Interviewer: The target is mannose-1-phosphate guanyltransferase beta: MALYLSHVRQTSPERLAEGDSFVGNVLVDPSAKIGQGCRIGPSVVIGPNVIIEDGVCLSSSTVLRGARICSHAWVQSSIIGWQSIVGKWVRMESVSVLGEDVIIQDELYVNGARILPHKNITVSSPDPQIIM

The starting nanobody, numbered sequentially along its chain, is: QVQLVESGGGLVQAGGSLRLSCAASGSISSDNMMGWYRQAPGKQRELVAAINSYGAIYYADSVKGRFTLSRDNAKNTVYLQMNSLKPEDTAVYYCNVFDGGNYWGQGTQVTVSS

Designer: All structures and binding effects here are computed predictions, not measurements.

Interviewer: In the first step, the binder's Asp31 in CDR1 rests against the target's His118, and Gly100 in CDR3 makes a backbone hydrogen bond to the target's Arg65. Briefly: D31S/G100Y and binding?

Designer: Predicted to impair it. The variant has no reliable placement, and neither change can be blamed individually. The starting sequence remains the working design.

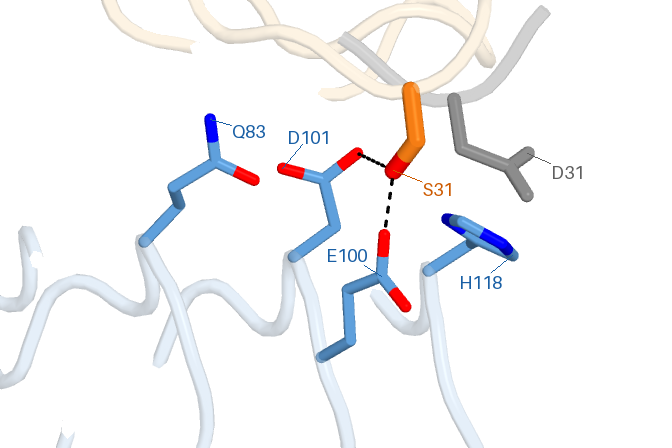
D31S near the target's Glu100, Asp101 and His118, with the old side chain gray, the new one orange and target residues blue. Each close-up shows one of several predicted models, with close polar atoms joined by dashes; the text goes by what most predictions agree on, which may be fewer bonds.

Interviewer: Phe98 in CDR3 lies against the target's Arg65, Gly66 and Gln83. Is binding increased, decreased or unchanged by F98R?

Designer: Decreased, in the prediction, with the pose uncertain. A positive charge beside the target's Arg65 may be unwelcome. Phe98 stays.

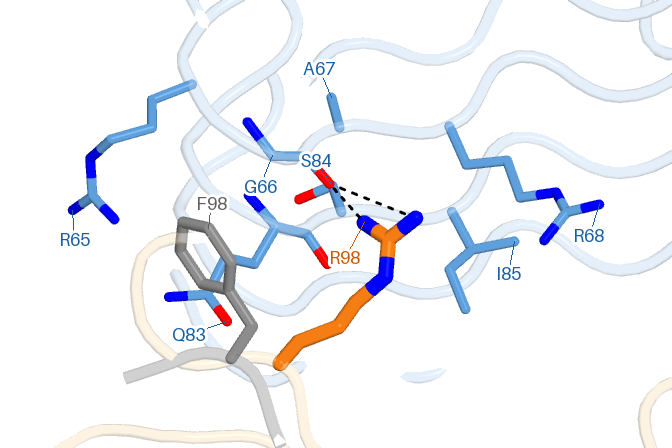
F98R with the target's Arg65, Gly66, Arg68 and Gln83.

Interviewer: Tyr58 in CDR2 contacts the target's Cys70, Ile85, Gly87, Ile103 and Asp106, hydrogen-bonding to the last. Will the target be bound less tightly after Y58P?

Designer: Yes, far less tightly by prediction, with no dependable pose. Proline lacks the broad ring and hydroxyl, and may distort the backbone. We keep tyrosine.

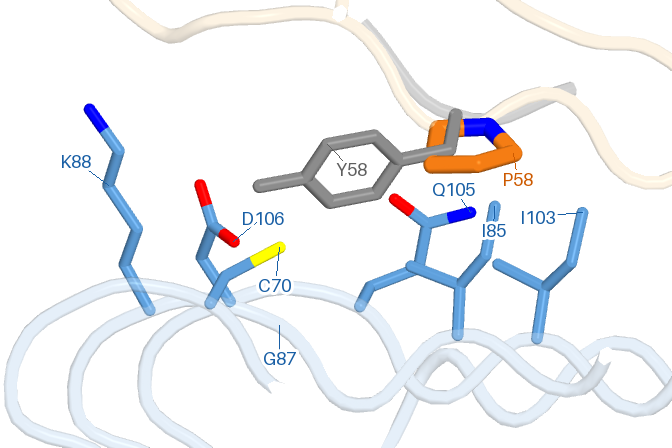
Y58P laid onto the earlier pose, with the target's Cys70, Ile85, Ile103 and Asp106.

Interviewer: Ala56 in CDR2 touches the target's Asn120. Does the A56V variant lose affinity?

Designer: Yes, predicted affinity is lost, so alanine stays. The placement is unclear, but branched valine may crowd a spot that suits a methyl group.

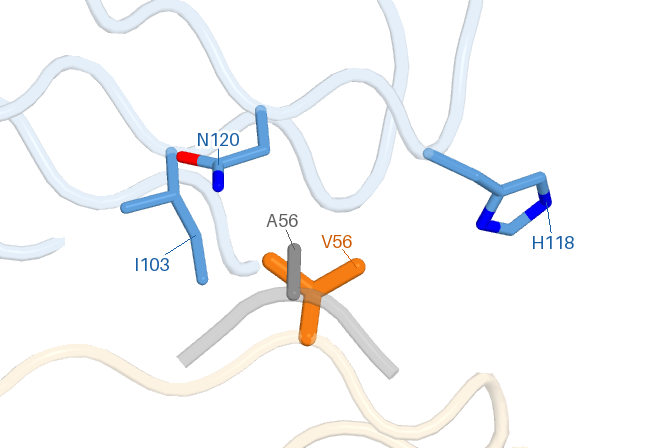
A56V with the target's Ile103, His118 and Asn120.

Interviewer: Ala50 in CDR2 only grazes the target's Ile85 and Ile103. Would A50G bind weaker than the working design, or stronger?

Designer: Weaker, the models suggest, and without a settled pose, so it is dropped. Such light contact explains little, though glycine might loosen the strand.

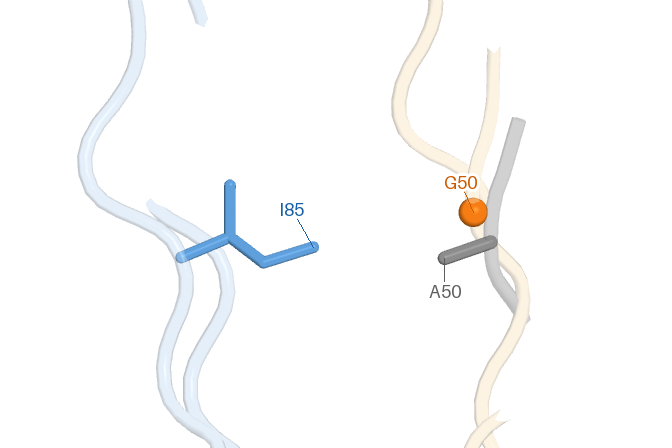
A50G with the target's Ile85.

Interviewer: Ile57 in CDR2 hydrogen-bonds through its backbone to the target's Gln105. Can you tell me whether I57K damages the interface?

Designer: No damage is predicted; binding likely holds. That bond survives, presumably because it doesn't involve the side chain, and the binder's Phe98 adds a backbone bond to the target's Gln83. With no clear gain, isoleucine stays.

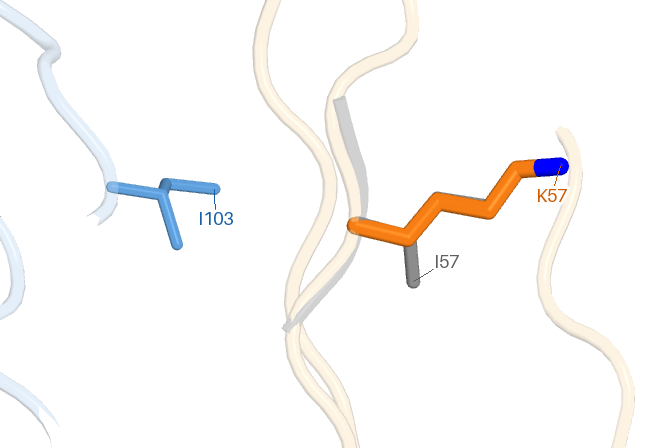
I57K with the target's Ile103.

Interviewer: Back to Tyr58, spanning the target's Ile85, Ile103 and Asp106. Briefly: Y58L and binding?

Designer: Expected to impair it, leaving the pose in doubt. Leucine is hydrophobic but has neither a flat ring nor a hydroxyl, so oiliness alone seems insufficient. It is set aside.

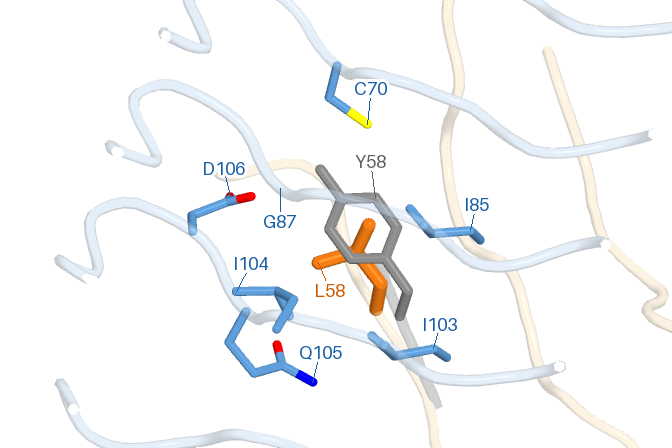
Y58L with the target's Cys70, Ile85, Ile103 and Asp106.

Interviewer: That tyrosine's hydrogen-bond partner is the target's acidic Asp106. How would you classify binding after Y58K?

Designer: As a predicted decrease, with no trustworthy pose. Lysine could in principle pair with the aspartate, but a flexible charged chain probably covers the target's isoleucines poorly. Tyr58 remains.

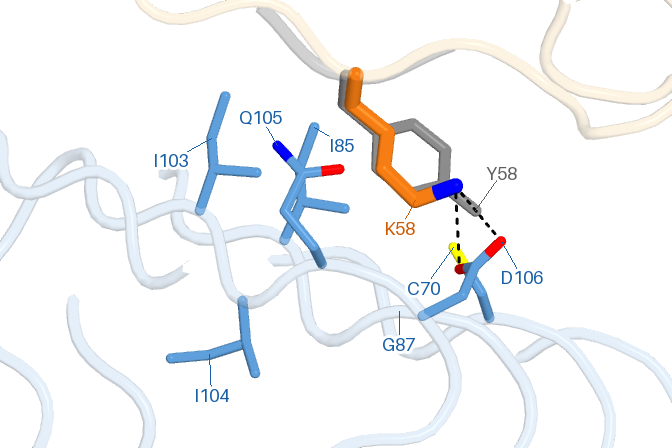
Y58K with the target's Ile85, Ile103 and Asp106.

Interviewer: Phe98 still sits against the target's Arg65, Gly66 and Gln83. Will the target be held less tightly after F98V?

Designer: No, it is predicted to be held far more tightly, and this becomes the working design. Valine keeps the Gly66 and Gln83 contacts but leaves Arg65, which also loses its bond to the binder's Gly100. The binder's Met33 now reaches the target's Ile85, and framework Tyr37 hydrogen-bonds to the target's Arg68. A compact side chain may let the surfaces settle together better than phenylalanine or arginine does, even though the binder's Asp31 now lies near a like charge, the target's Asp101.

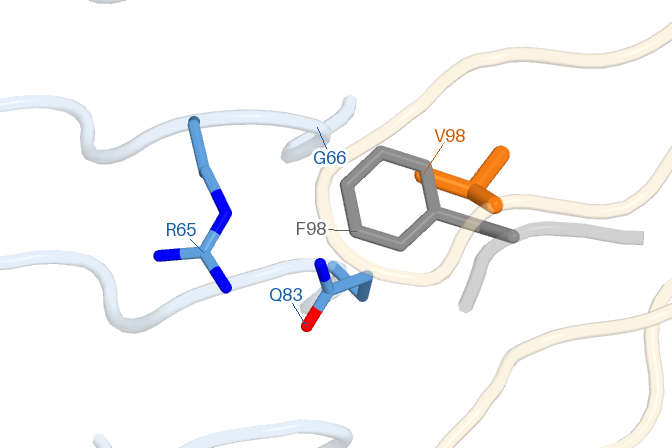
F98V with the target's Arg65, Gly66 and Gln83.

Interviewer: Asn52 in CDR2 hydrogen-bonds to the target's backbone at Asp101 and His118. Does N52R lose affinity?

Designer: Yes, the computed loss is large and the placement unresolved. Arginine is probably too long to reproduce those close bonds. Asn52 stays.

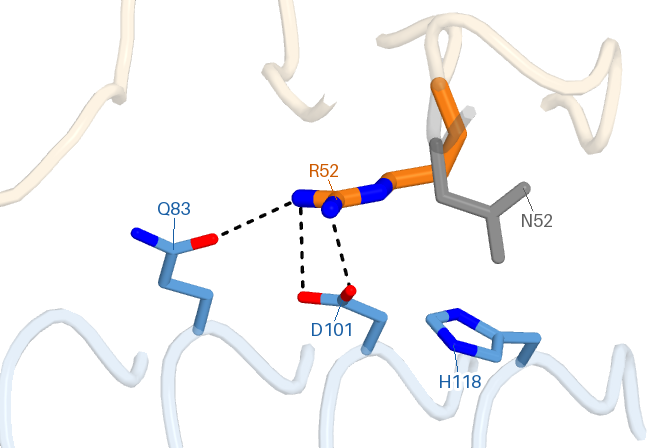
N52R with the target's Gln83, Asp101 and His118.

Interviewer: Tyr54 in CDR2 leans on the target's His118, while Tyr58 bonds to its Asp106. Would Y54W/Y58E bind weaker or stronger?

Designer: Much weaker, by prediction, with no convincing pose, so neither is kept. Glutamate would remove the ring and put negative charge near Asp106, but its effect can't be separated from the tryptophan's.

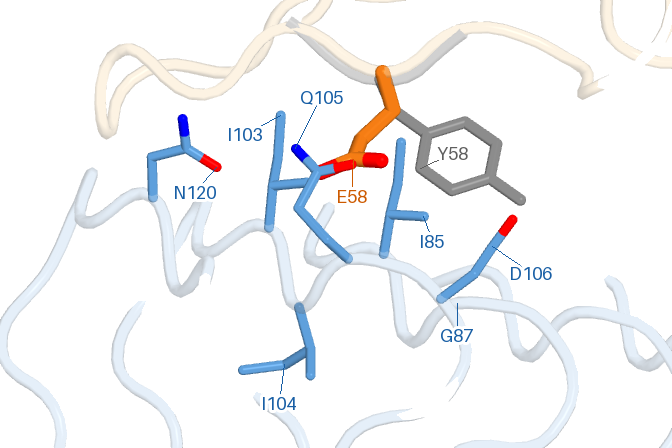
Y58E laid onto the earlier pose, with the target's Ile85, Ile103 and Asp106.

Interviewer: Does Y58G, at the tyrosine covering the target's Ile85 and Ile103, damage the interface?

Designer: Yes, modelled binding suffers badly and the pose is uncertain. Without a side chain, both the packing and the bond to the target's Asp106 are presumably gone. We discard it.

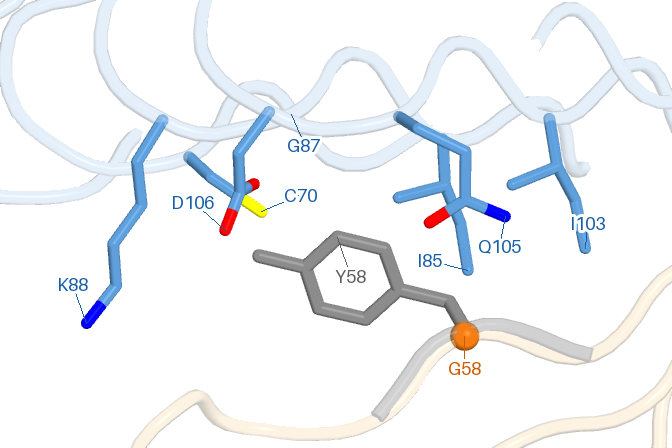
Y58G laid onto the earlier pose, with the target's Cys70, Ile85, Ile103 and Asp106.

Interviewer: Ile57 has its backbone bond to the target's Gln105, and Tyr58 its patch around the target's Ile103. Briefly: I57L/Y58W and binding?

Designer: Predicted to impair it greatly, with no firm placement. Tryptophan is aromatic but bulkier and lacks the hydroxyl, which could matter, although leucine may contribute too. Both are dropped.

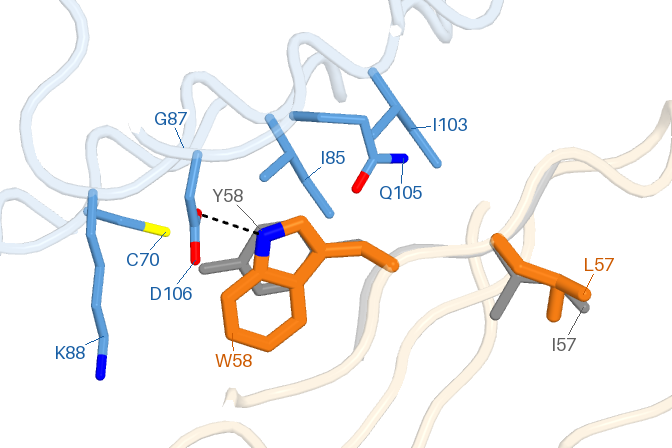
I57L/Y58W with the target's Ile85, Ile103, Gln105 and Asp106.

Interviewer: Asn52 still bonds to the backbone of the target's Asp101 and His118. Is binding increased, decreased or unchanged with N52S?

Designer: Decreased, in the models. Serine makes no lasting target contact, and the binder's Met33 loses the target's Gln83. Serine seems too short where arginine seemed too long, so asparagine stays.

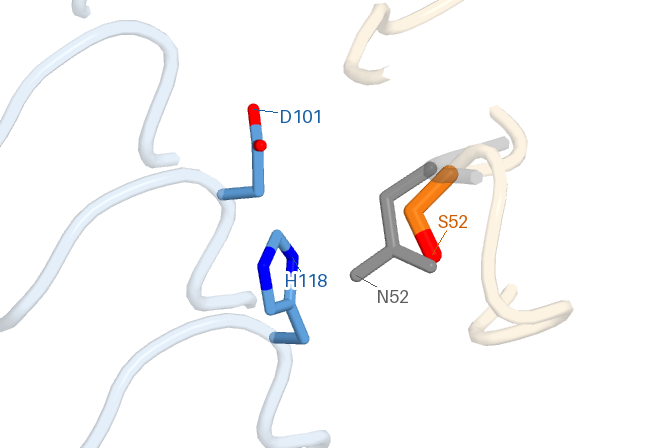
N52S with the target's Asp101 and His118.

Interviewer: Ile57 meets the target's Gln105 through its backbone. Will binding be looser after I57T?

Designer: No, it is predicted to be tighter, and Thr57 joins the working design. The backbone bond is unchanged, so the contacts don't explain the gain.

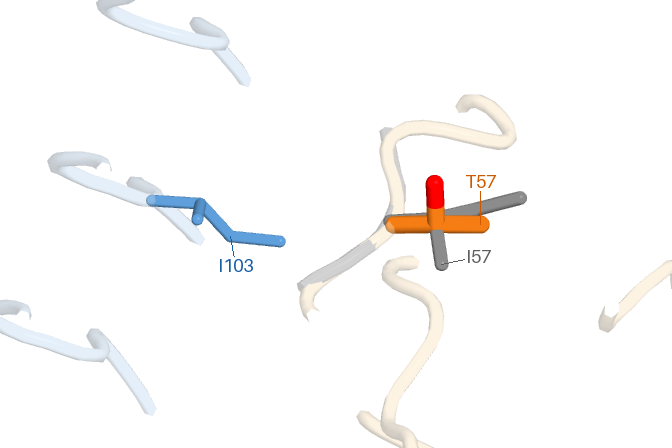
I57T with the target's Ile103.

Interviewer: Tyr54 rests on the target's His118, and Gly100 now just brushes its Asn49, Arg65 and Gln83. Does Y54H/G100Y lose affinity?

Designer: No, it gains predicted affinity, and both changes are carried forward. His54 keeps the His118 contact, Tyr100 lies against Arg65, and the binder's Asp99 gains a backbone bond to that arginine. Aromatic rings often pair well with arginine, but neither change is tested alone. G100Y also appeared in the first step's unfavorable pair, so its partner or background may matter.

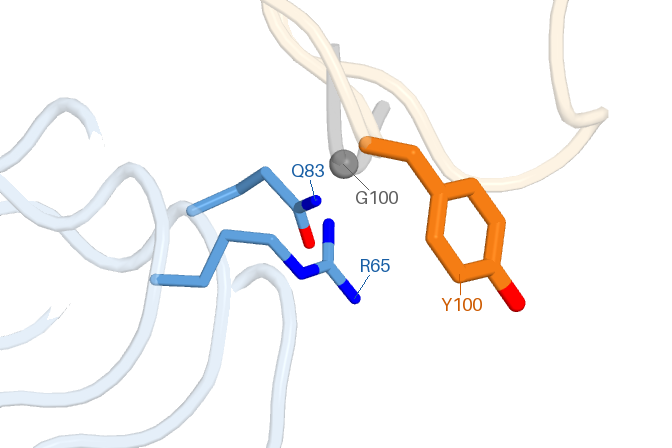
G100Y with the target's Arg65 and Gln83.

Interviewer: Asn32 in CDR1 hardly reaches the target's Asp101. Would N32H bind weaker or stronger?

Designer: Probably neither; the predictions are roughly equal. His32 skims the target's Gln83. The binder's Met33 gains a backbone bond to Gln83 and contact with Asp101, and its Asp99 a backbone bond to the target's Asn49. The binder's Asp31 eases away from the target's acidic Glu100 and Asp101 but gives up packing on Glu100. These shifts bring no clear benefit, so Asn32 stays.

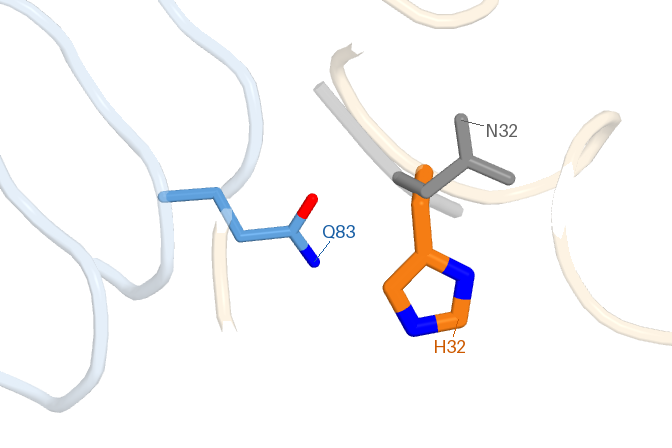
N32H with the target's Gln83.

Interviewer: Which design comes out best overall?

Designer: The one carrying Y54H/I57T/F98V/G100Y, predicted to bind far better than the start, with a confidently modelled interface: QVQLVESGGGLVQAGGSLRLSCAASGSISSDNMMGWYRQAPGKQRELVAAINSHGATYYADSVKGRFTLSRDNAKNTVYLQMNSLKPEDTAVYYCNVVDYGNYWGQGTQVTVSS

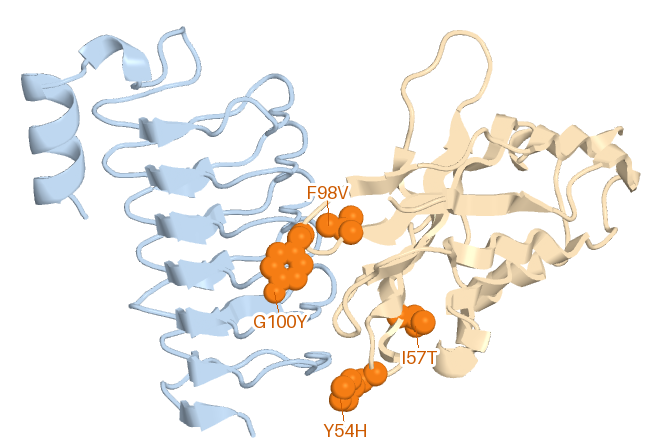
The final complex, target pale blue and binder pale orange, with side chains that differ from the start as orange spheres.

Interviewer: What does this target want from a binder?

Designer: The predictions favor two CDR2 anchors. Tyr58 covers the target's Ile85 and Ile103 while bonding to its Asp106, and Asn52 bonds to the target's backbone at Asp101 and His118. Every variant replacing either fared worse. Nearby, they favor alanine at binder positions 50 and 56, and threonine at 57, whose backbone holds the target's Gln105.

In CDR3 they favor compact, uncharged valine at 98, against the target's Gly66 and Gln83. Tyr100 on the target's Arg65 and His54 on its His118 are supported only as a pair. The binder's Met33 adds hydrophobic packing, while framework Tyr37 and Lys64 engage the target's Arg68 and Asp106, though none of these was varied.

The predictions argue against bulk or positive charge at 98, branching at 56, glycine at 50, and giving up the shape and hydrogen bonds of Asn52 or Tyr58.